Biochemist: The target is a stress response protein from Enterobacteriaceae.

Its sequence: MQKKMTVDFANTMHDGASVSLRGNLISHKGEDRYVFRDKSGEINVVIPAAVFDGREVQPDQMINISGSLDKKSAPAVVRVTHLQK

The starting antibody Fv, numbered sequentially along each chain: VH: DVQLQESGPSLVKPSQTLSLTCSVTGDEDSDDAWSWIRKFPGNRLEYMGYVESDGEANYNPSLKSRISITRDTSKNQYYLDLNSVTTEDTATYYCANFSLQYWGQGTLVTVSA VL: DIVLTQSPATLSVTPGNSVSLSCRASQSISDRLHWYQQKSHESPRLLIKYANRLESGIPSRFSGSGSGTDFTLSINSVETEDFGMYFCQQRYNPPLTFGGGTKLEIK

The predicted pose of the binder on its target:
Amino acid sequence: MQKKMTVDFANTMHDGASVSLRGNLISHKGEDRYVFRDKSGEINVVIPAAVFDGREVQPDQMINISGSLDKKSAPAVVRVTHLQK
Amino acid sequence: DVQLQESGPSLVKPSQTLSLTCSVTGDEDSDDAWSWIRKFPGNRLEYMGYVESDGEANYNPSLKSRISITRDTSKNQYYLDLNSVTTEDTATYYCANFSLQYWGQGTLVTVSA
Amino acid sequence: DIVLTQSPATLSVTPGNSVSLSCRASQSISDRLHWYQQKSHESPRLLIKYANRLESGIPSRFSGSGSGTDFTLSINSVETEDFGMYFCQQRYNPPLTFGGGTKLEIK
Repeated sequence: MQKKMTVDFANTMHDGASVSLRGNLISHKGEDRYVFRDKSGEINVVIPAAVFDGREVQPDQMINISGSLDKKSAPAVVRVTHLQK
Repeated sequence: DVQLQESGPSLVKPSQTLSLTCSVTGDEDSDDAWSWIRKFPGNRLEYMGYVESDGEANYNPSLKSRISITRDTSKNQYYLDLNSVTTEDTATYYCANFSLQYWGQGTLVTVSA
Repeated sequence: DIVLTQSPATLSVTPGNSVSLSCRASQSISDRLHWYQQKSHESPRLLIKYANRLESGIPSRFSGSGSGTDFTLSINSVETEDFGMYFCQQRYNPPLTFGGGTKLEIK
């Protein structure tokens, strides 16, 4: 089972760290970039269309995402590889 | 609403192990990590380390192998053990969640012969 | 370790005036800087996350700015309840270090 963590915890991890989060997509920044939020904070995420796999996600829907932290980009992002409603 | 309370001895002799418990009540986030922080005389804060929801811990290198942070999820309790203390470990000890949004009241621990 | 240098060490102000507190990091920490207030006989209180994100319940006279290495906490029209210690903390890489603090006191 994937270990869940808070957004704030993910924000402190090293580049390349595996992250697993539960929260909401609250903003679309354009292309495949979004802002993801939980009770602890907000983090930028990249979610390719293939990861959505035709599903629609509303801002009030709690979702689980997992992927890797990329601190080399500006701003730093989670590159999402799995999304579950 | 989350409440945290530190408990343990207020006086410890040099070379002994300082052991503290953080008891957490209320609506905590089970995915959070939990921190220990101390404030020295003179208002210097030191982040000591944290323990994750799965029990994995991360420690400030300044404490080397003297520190252990553990948890008991069934009791909602978090523990600090600091080995081989000296008078330089005299401080007010706080537990907090990882984001430092929720803090205990703090407990002063004096290390004195 | 990432070192945070807060200045000034002590800041005296008459209530009603505005102040700015500085925190400088020894390397870039992006926006991963949080601010805390600690009044006498109280535990620290989170004020601002991520350089400029005001925590819920904190008065709007508090604000933060900066990115990279230079950060500022501003208090517009200081009130008597604002006196105490202010700490910055970097959360970019462990260990999650604090600055040395600024004491805000009545002039």

Structural biologist: Every structure and binding outcome here is a computed prediction, not a laboratory measurement.

Biochemist: The first round is heavy Ser99→Thr in CDR-H3, where serine rests against target Asp8. What happens?

Structural biologist: Predicted affinity falls, so the starting design remains our reference. Threonine only grazes Asp8, and heavy Asp31 and Asp54 lose packing near the target's N-terminus. Branching so near the backbone may shift the loop.

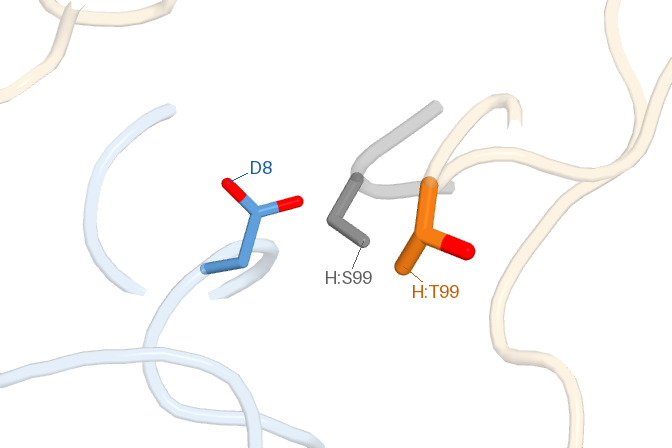
Heavy Ser99→Thr beside target Asp8, with the old side chain gray, the new one orange and target residues blue. Throughout, dashed lines are the polar contacts of just the one model drawn; a bond that most other predictions lack is treated as absent in the text.

Biochemist: Light Arg53 in CDR-L2 forms a salt bridge with target Glu42. What about Arg53→Asn?

Structural biologist: Predicted affinity holds steady, and the reference stands. Asparagine makes no lasting target contact, so the bridge seems to contribute little.

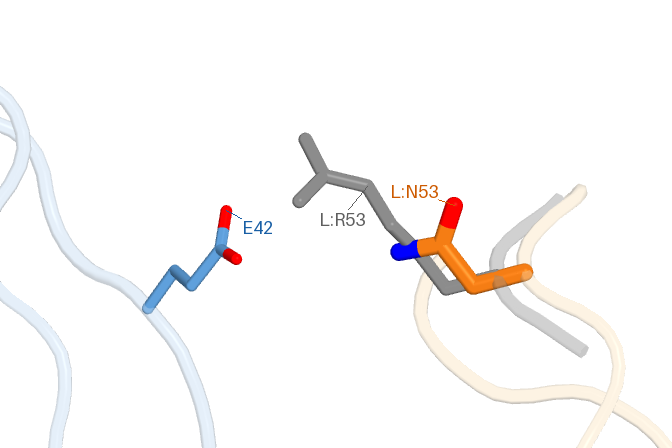
Light Arg53→Asn with target Glu42.

Biochemist: Next is heavy Ala33→Ile in CDR-H1. The alanine just brushes target Phe9.

Structural biologist: Predicted affinity rises, and this becomes the reference. Isoleucine packs against Phe9, probably burying more of the hydrophobic ring. That apparently outweighs changes nearby: heavy Asp31 and Asp32 stop packing on target Lys4, Met5 and Thr6, and Asp31 now lies near the like-charged target Asp8.

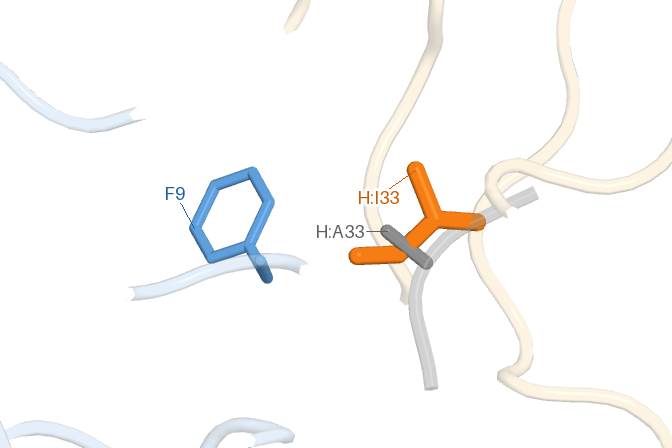
Heavy Ala33→Ile with target Phe9.

Biochemist: Light Ser30 in CDR-L1 has no stable contact with the target. What does Ser30→Asp do?

Structural biologist: It increases predicted affinity greatly, and joins heavy Ile33 in the reference. Aspartate packs against target Pro75 and hydrogen-bonds to the backbone of target Ala76, although light Lys49 loses its bond to the backbone of target Ser40. A carboxylate is a good acceptor for a backbone NH, so it likely anchors a loop that serine leaves unengaged.

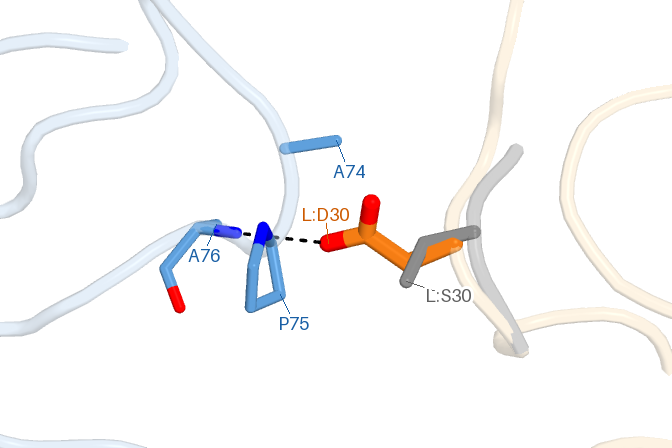
Light Ser30→Asp with target Ala74, Pro75 and Ala76.

Biochemist: In CDR-L3, light Tyr92 lies against target Lys71 and bonds to it through its own backbone. How does Tyr92→Leu fare?

Structural biologist: Predicted affinity falls sharply, so tyrosine stays. Leucine keeps the backbone hydrogen bond but loses the packing. Light Asp30 also lets go of target Pro75 and Ala76, and light Asn93 of target His14. The flat ring may both cradle the lysine and support the neighboring contacts.

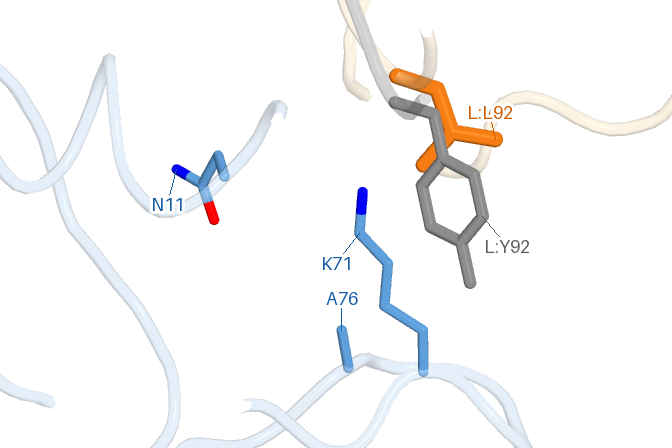
Light Tyr92→Leu with target Asn11, Lys71 and Ala76.

Biochemist: Heavy Glu56 in CDR-H2 pairs with target Lys3 in the starting design, but has no steady partner in the reference. And Glu56→Asp?

Structural biologist: Predicted affinity is essentially unchanged, and we keep glutamate. The shorter acid finds no partner either, which probably explains the indifference.

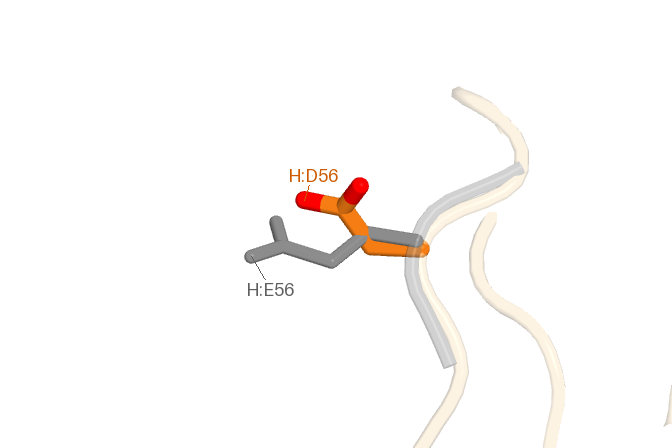
Heavy Glu56→Asp, with no target residue close enough to be drawn.

Biochemist: Back to heavy Ser99, which by now only skims target Asp8. What comes of Ser99→Arg?

Structural biologist: No real change in predicted affinity, so serine remains. Arginine packs on Asp8 and forms a salt bridge with it, and heavy Asp31 engages target Thr6, while light Asn93 leaves target His14. Asp8 already pairs with light Arg91, so another positive charge may add little. Since arginine fits, threonine's problem is more plausibly shape than size.

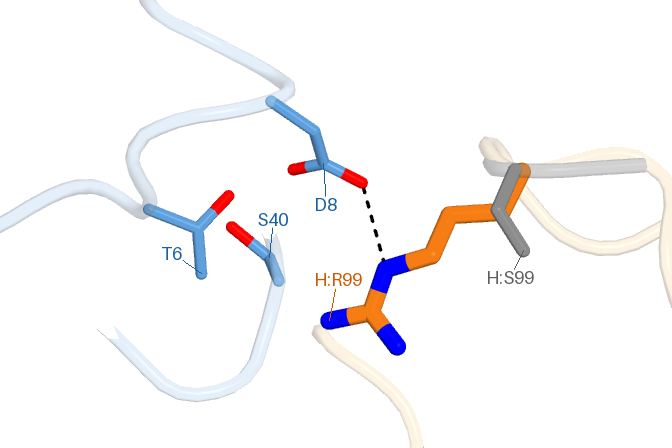
Heavy Ser99→Arg with target Thr6, Asp8 and Ser40.

Biochemist: Heavy Ser53 in CDR-H2 has no persistent target contact. What about Ser53→Gly?

Structural biologist: Predicted affinity stays level, and the reference with it. Glycine makes no contact either, and any added flexibility seems not to matter.

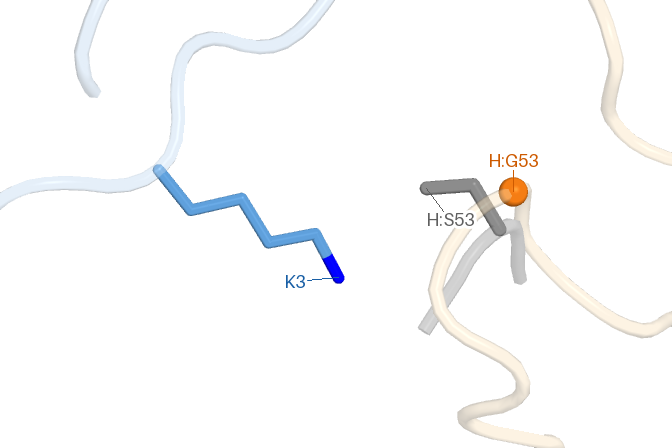
Heavy Ser53→Gly with target Lys3.

Biochemist: And the replacement of that same unengaged serine with an acid, heavy Ser53→Asp?

Structural biologist: Again predicted affinity hardly moves, so it is not carried forward. Target Lys3 is nearby, but the aspartate forms no lasting pair with it. Heavy Asp31 no longer sits close to target Asp8, without evident benefit.

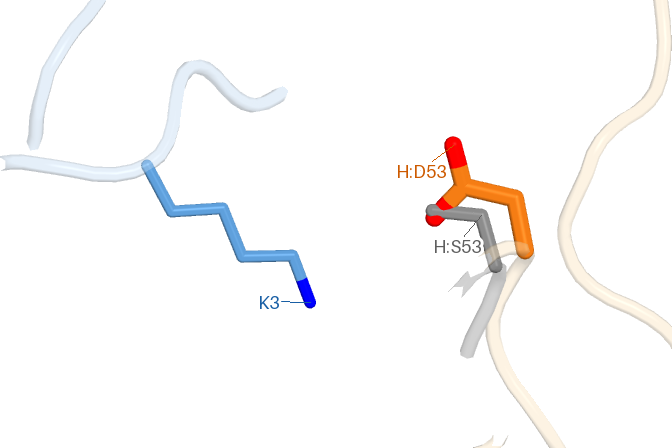
Heavy Ser53→Asp with target Lys3.

Biochemist: Heavy Phe98 in CDR-H3 packs against target Phe9 and Thr12. What follows from Phe98→Asp?

Structural biologist: A large decrease in predicted affinity, and we keep phenylalanine. Aspartate makes only glancing contact with target Thr6, Asp8 and Phe9. Target Asp8 trades its salt bridge with light Arg91 for one with light Lys49. The likely cost is losing the ring's cover over the target helix while placing a negative charge near Asp8.

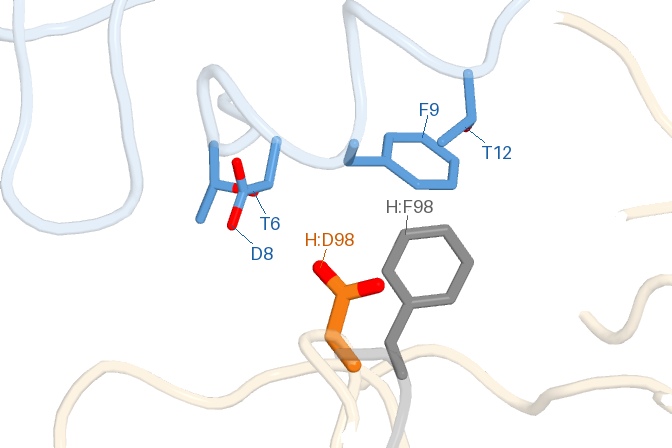
Heavy Phe98→Asp with target Thr6, Asp8, Phe9 and Thr12.

Biochemist: This round is light Arg32→Tyr in CDR-L1. The arginine packs on target Asn11 and hydrogen-bonds to it.

Structural biologist: Predicted affinity decreases, so arginine stays. Tyrosine preserves both interactions with Asn11, so the cause may lie with its neighbors. Light Asp30 stops packing on target Pro75, and light Asn93 switches its hydrogen bond from target Lys71 to His14. A rigid ring may accommodate them less well than a flexible arginine.

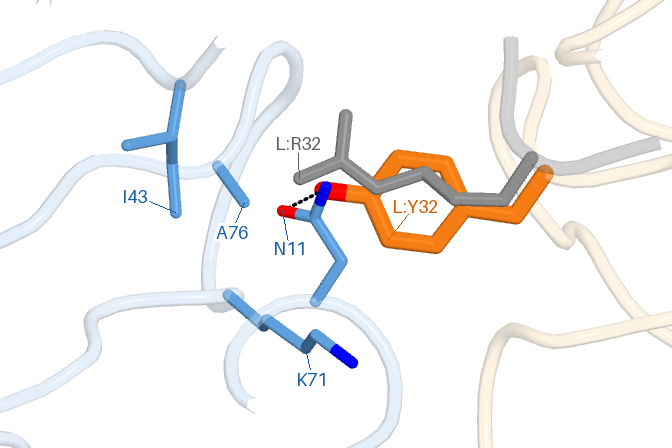
Light Arg32→Tyr with target Asn11, Ile43, Lys71 and Ala76.

Biochemist: Light Asp30 contacts target Pro75 and the backbone of Ala76. What does Asp30→Pro give?

Structural biologist: Predicted affinity falls steeply, and aspartate is retained. Proline has no steady hold on the target. Its side chain cannot hydrogen-bond, and it may also constrain CDR-L1. Together with the serine result, this suggests that gripping the target loop matters a great deal.

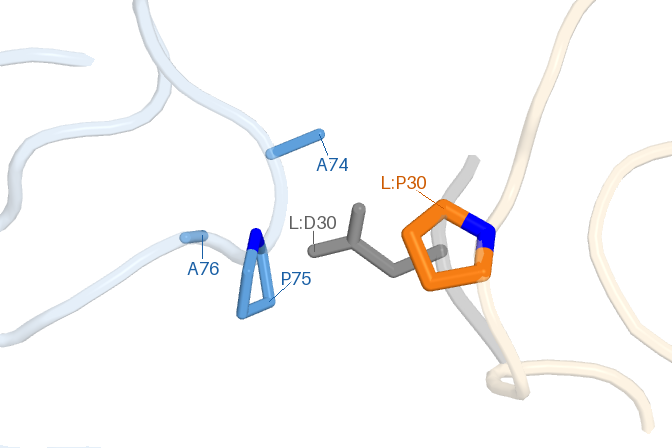
Light Asp30→Pro with target Ala74, Pro75 and Ala76.

Biochemist: Light Pro94 in CDR-L3 sits against target His14. What about Pro94→Lys?

Structural biologist: Predicted affinity is about the same, so the reference is unchanged. Lysine packs on target Thr12 instead, and light Asn93 also comes off His14. One contact may simply compensate for another.

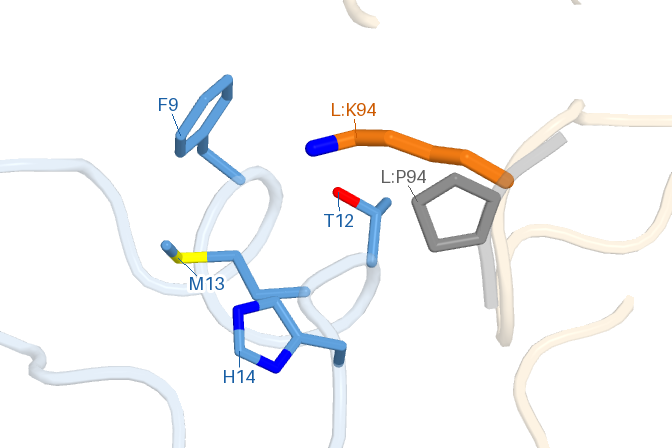
Light Pro94→Lys with target Phe9, Thr12, Met13 and His14.

Biochemist: And light Pro94→Ser, starting from the same contact with target His14?

Structural biologist: That also leaves predicted affinity where it is, and proline stays. Serine only brushes target Thr12 and His14. So compensation is probably unnecessary, and packing at this position seems to count for little.

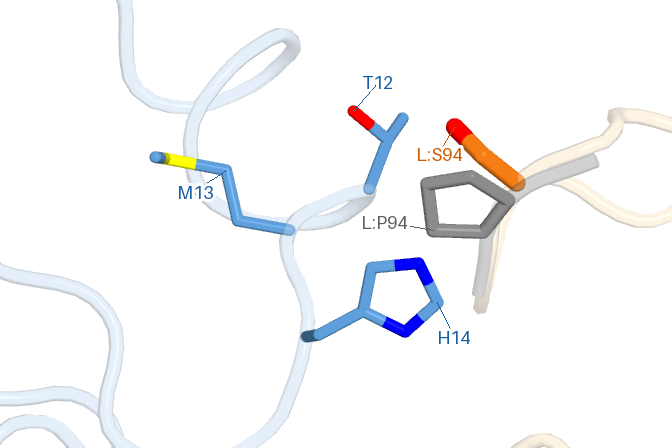
Light Pro94→Ser with target Thr12, Met13 and His14.

Biochemist: Now heavy Phe98→Tyr, at the ring that covers target Phe9 and Thr12?

Structural biologist: Predicted affinity falls, though less than with aspartate, and phenylalanine remains. Tyrosine keeps the packing and adds a hydrogen bond to Thr12, so the contacts alone don't explain the loss. Perhaps stripping water from the hydroxyl costs more than the bond returns.

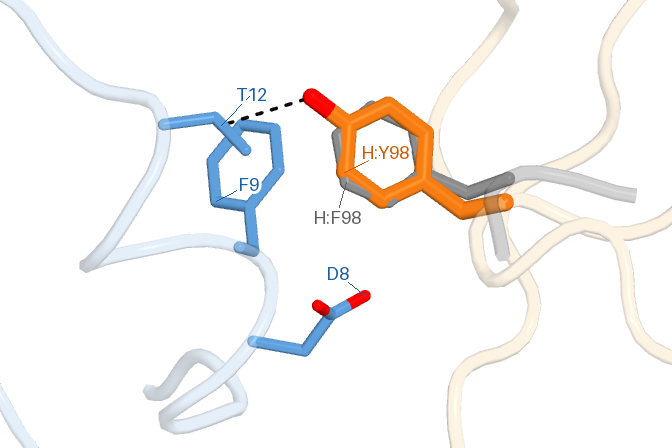
Heavy Phe98→Tyr with target Asp8, Phe9 and Thr12.

Biochemist: Light Arg53 still has its salt bridge with target Glu42. How does Arg53→Tyr compare?

Structural biologist: Predicted affinity shows no clear change, so we keep arginine. Tyrosine scarcely reaches Glu42. As with asparagine, the bridge appears dispensable, perhaps because water competes well for these charges.

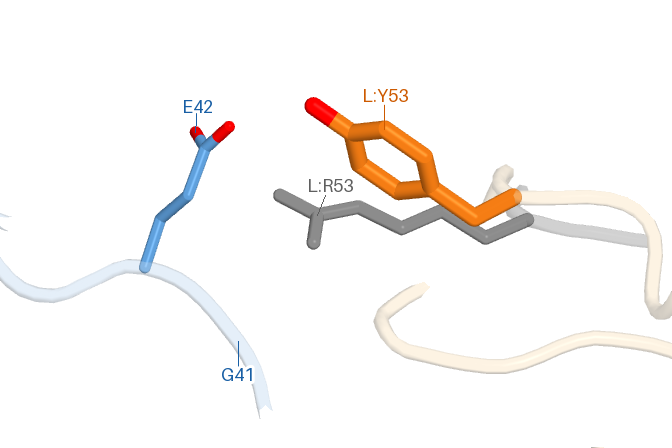
Light Arg53→Tyr with target Gly41 and Glu42.

Biochemist: Which design is best overall?

Structural biologist: The reference carrying heavy Ala33→Ile and light Ser30→Asp. Its predicted affinity is far above the starting design's, and its interface is modelled with confidence.

Its sequence: VH: DVQLQESGPSLVKPSQTLSLTCSVTGDEDSDDIWSWIRKFPGNRLEYMGYVESDGEANYNPSLKSRISITRDTSKNQYYLDLNSVTTEDTATYYCANFSLQYWGQGTLVTVSA VL: DIVLTQSPATLSVTPGNSVSLSCRASQSIDDRLHWYQQKSHESPRLLIKYANRLESGIPSRFSGSGSGTDFTLSINSVETEDFGMYFCQQRYNPPLTFGGGTKLEIK

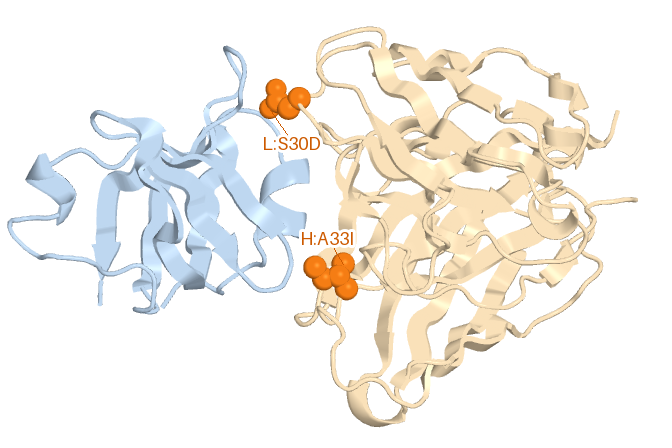
The whole final complex, with the target pale blue, the binder pale orange and the side chains that differ from the start as orange spheres.

Biochemist: So what does this target want from a binder?

Structural biologist: The predictions favor nonpolar cover for the helix around target Phe9 and Thr12, with isoleucine at heavy 33 and phenylalanine at heavy 98. They also favor a hold on the target loop containing Lys71, Pro75 and Ala76, with aspartate at light 30 to bond to the backbone and tyrosine at light 92 to lie along the lysine. Against target Asn11, light 32 does better as arginine than as tyrosine.

Other modelled contacts are never tested by replacement: heavy Tyr50 on target Phe9, heavy Glu52 and Asp54 with target Lys3, and light Tyr50 and Arg91 with target Asp8. Heavy 53 and 56 and light 53 and 94 tolerate the replacements tried, and an extra salt bridge from heavy 99 brings no predicted gain.

The predictions argue against an acid or an added hydroxyl at heavy 98, threonine at heavy 99, leucine at light 92, and serine or proline at light 30. In particular, they disfavor changes that loosen light Asp30's hold on the target loop, even when the replaced residue keeps its own contacts.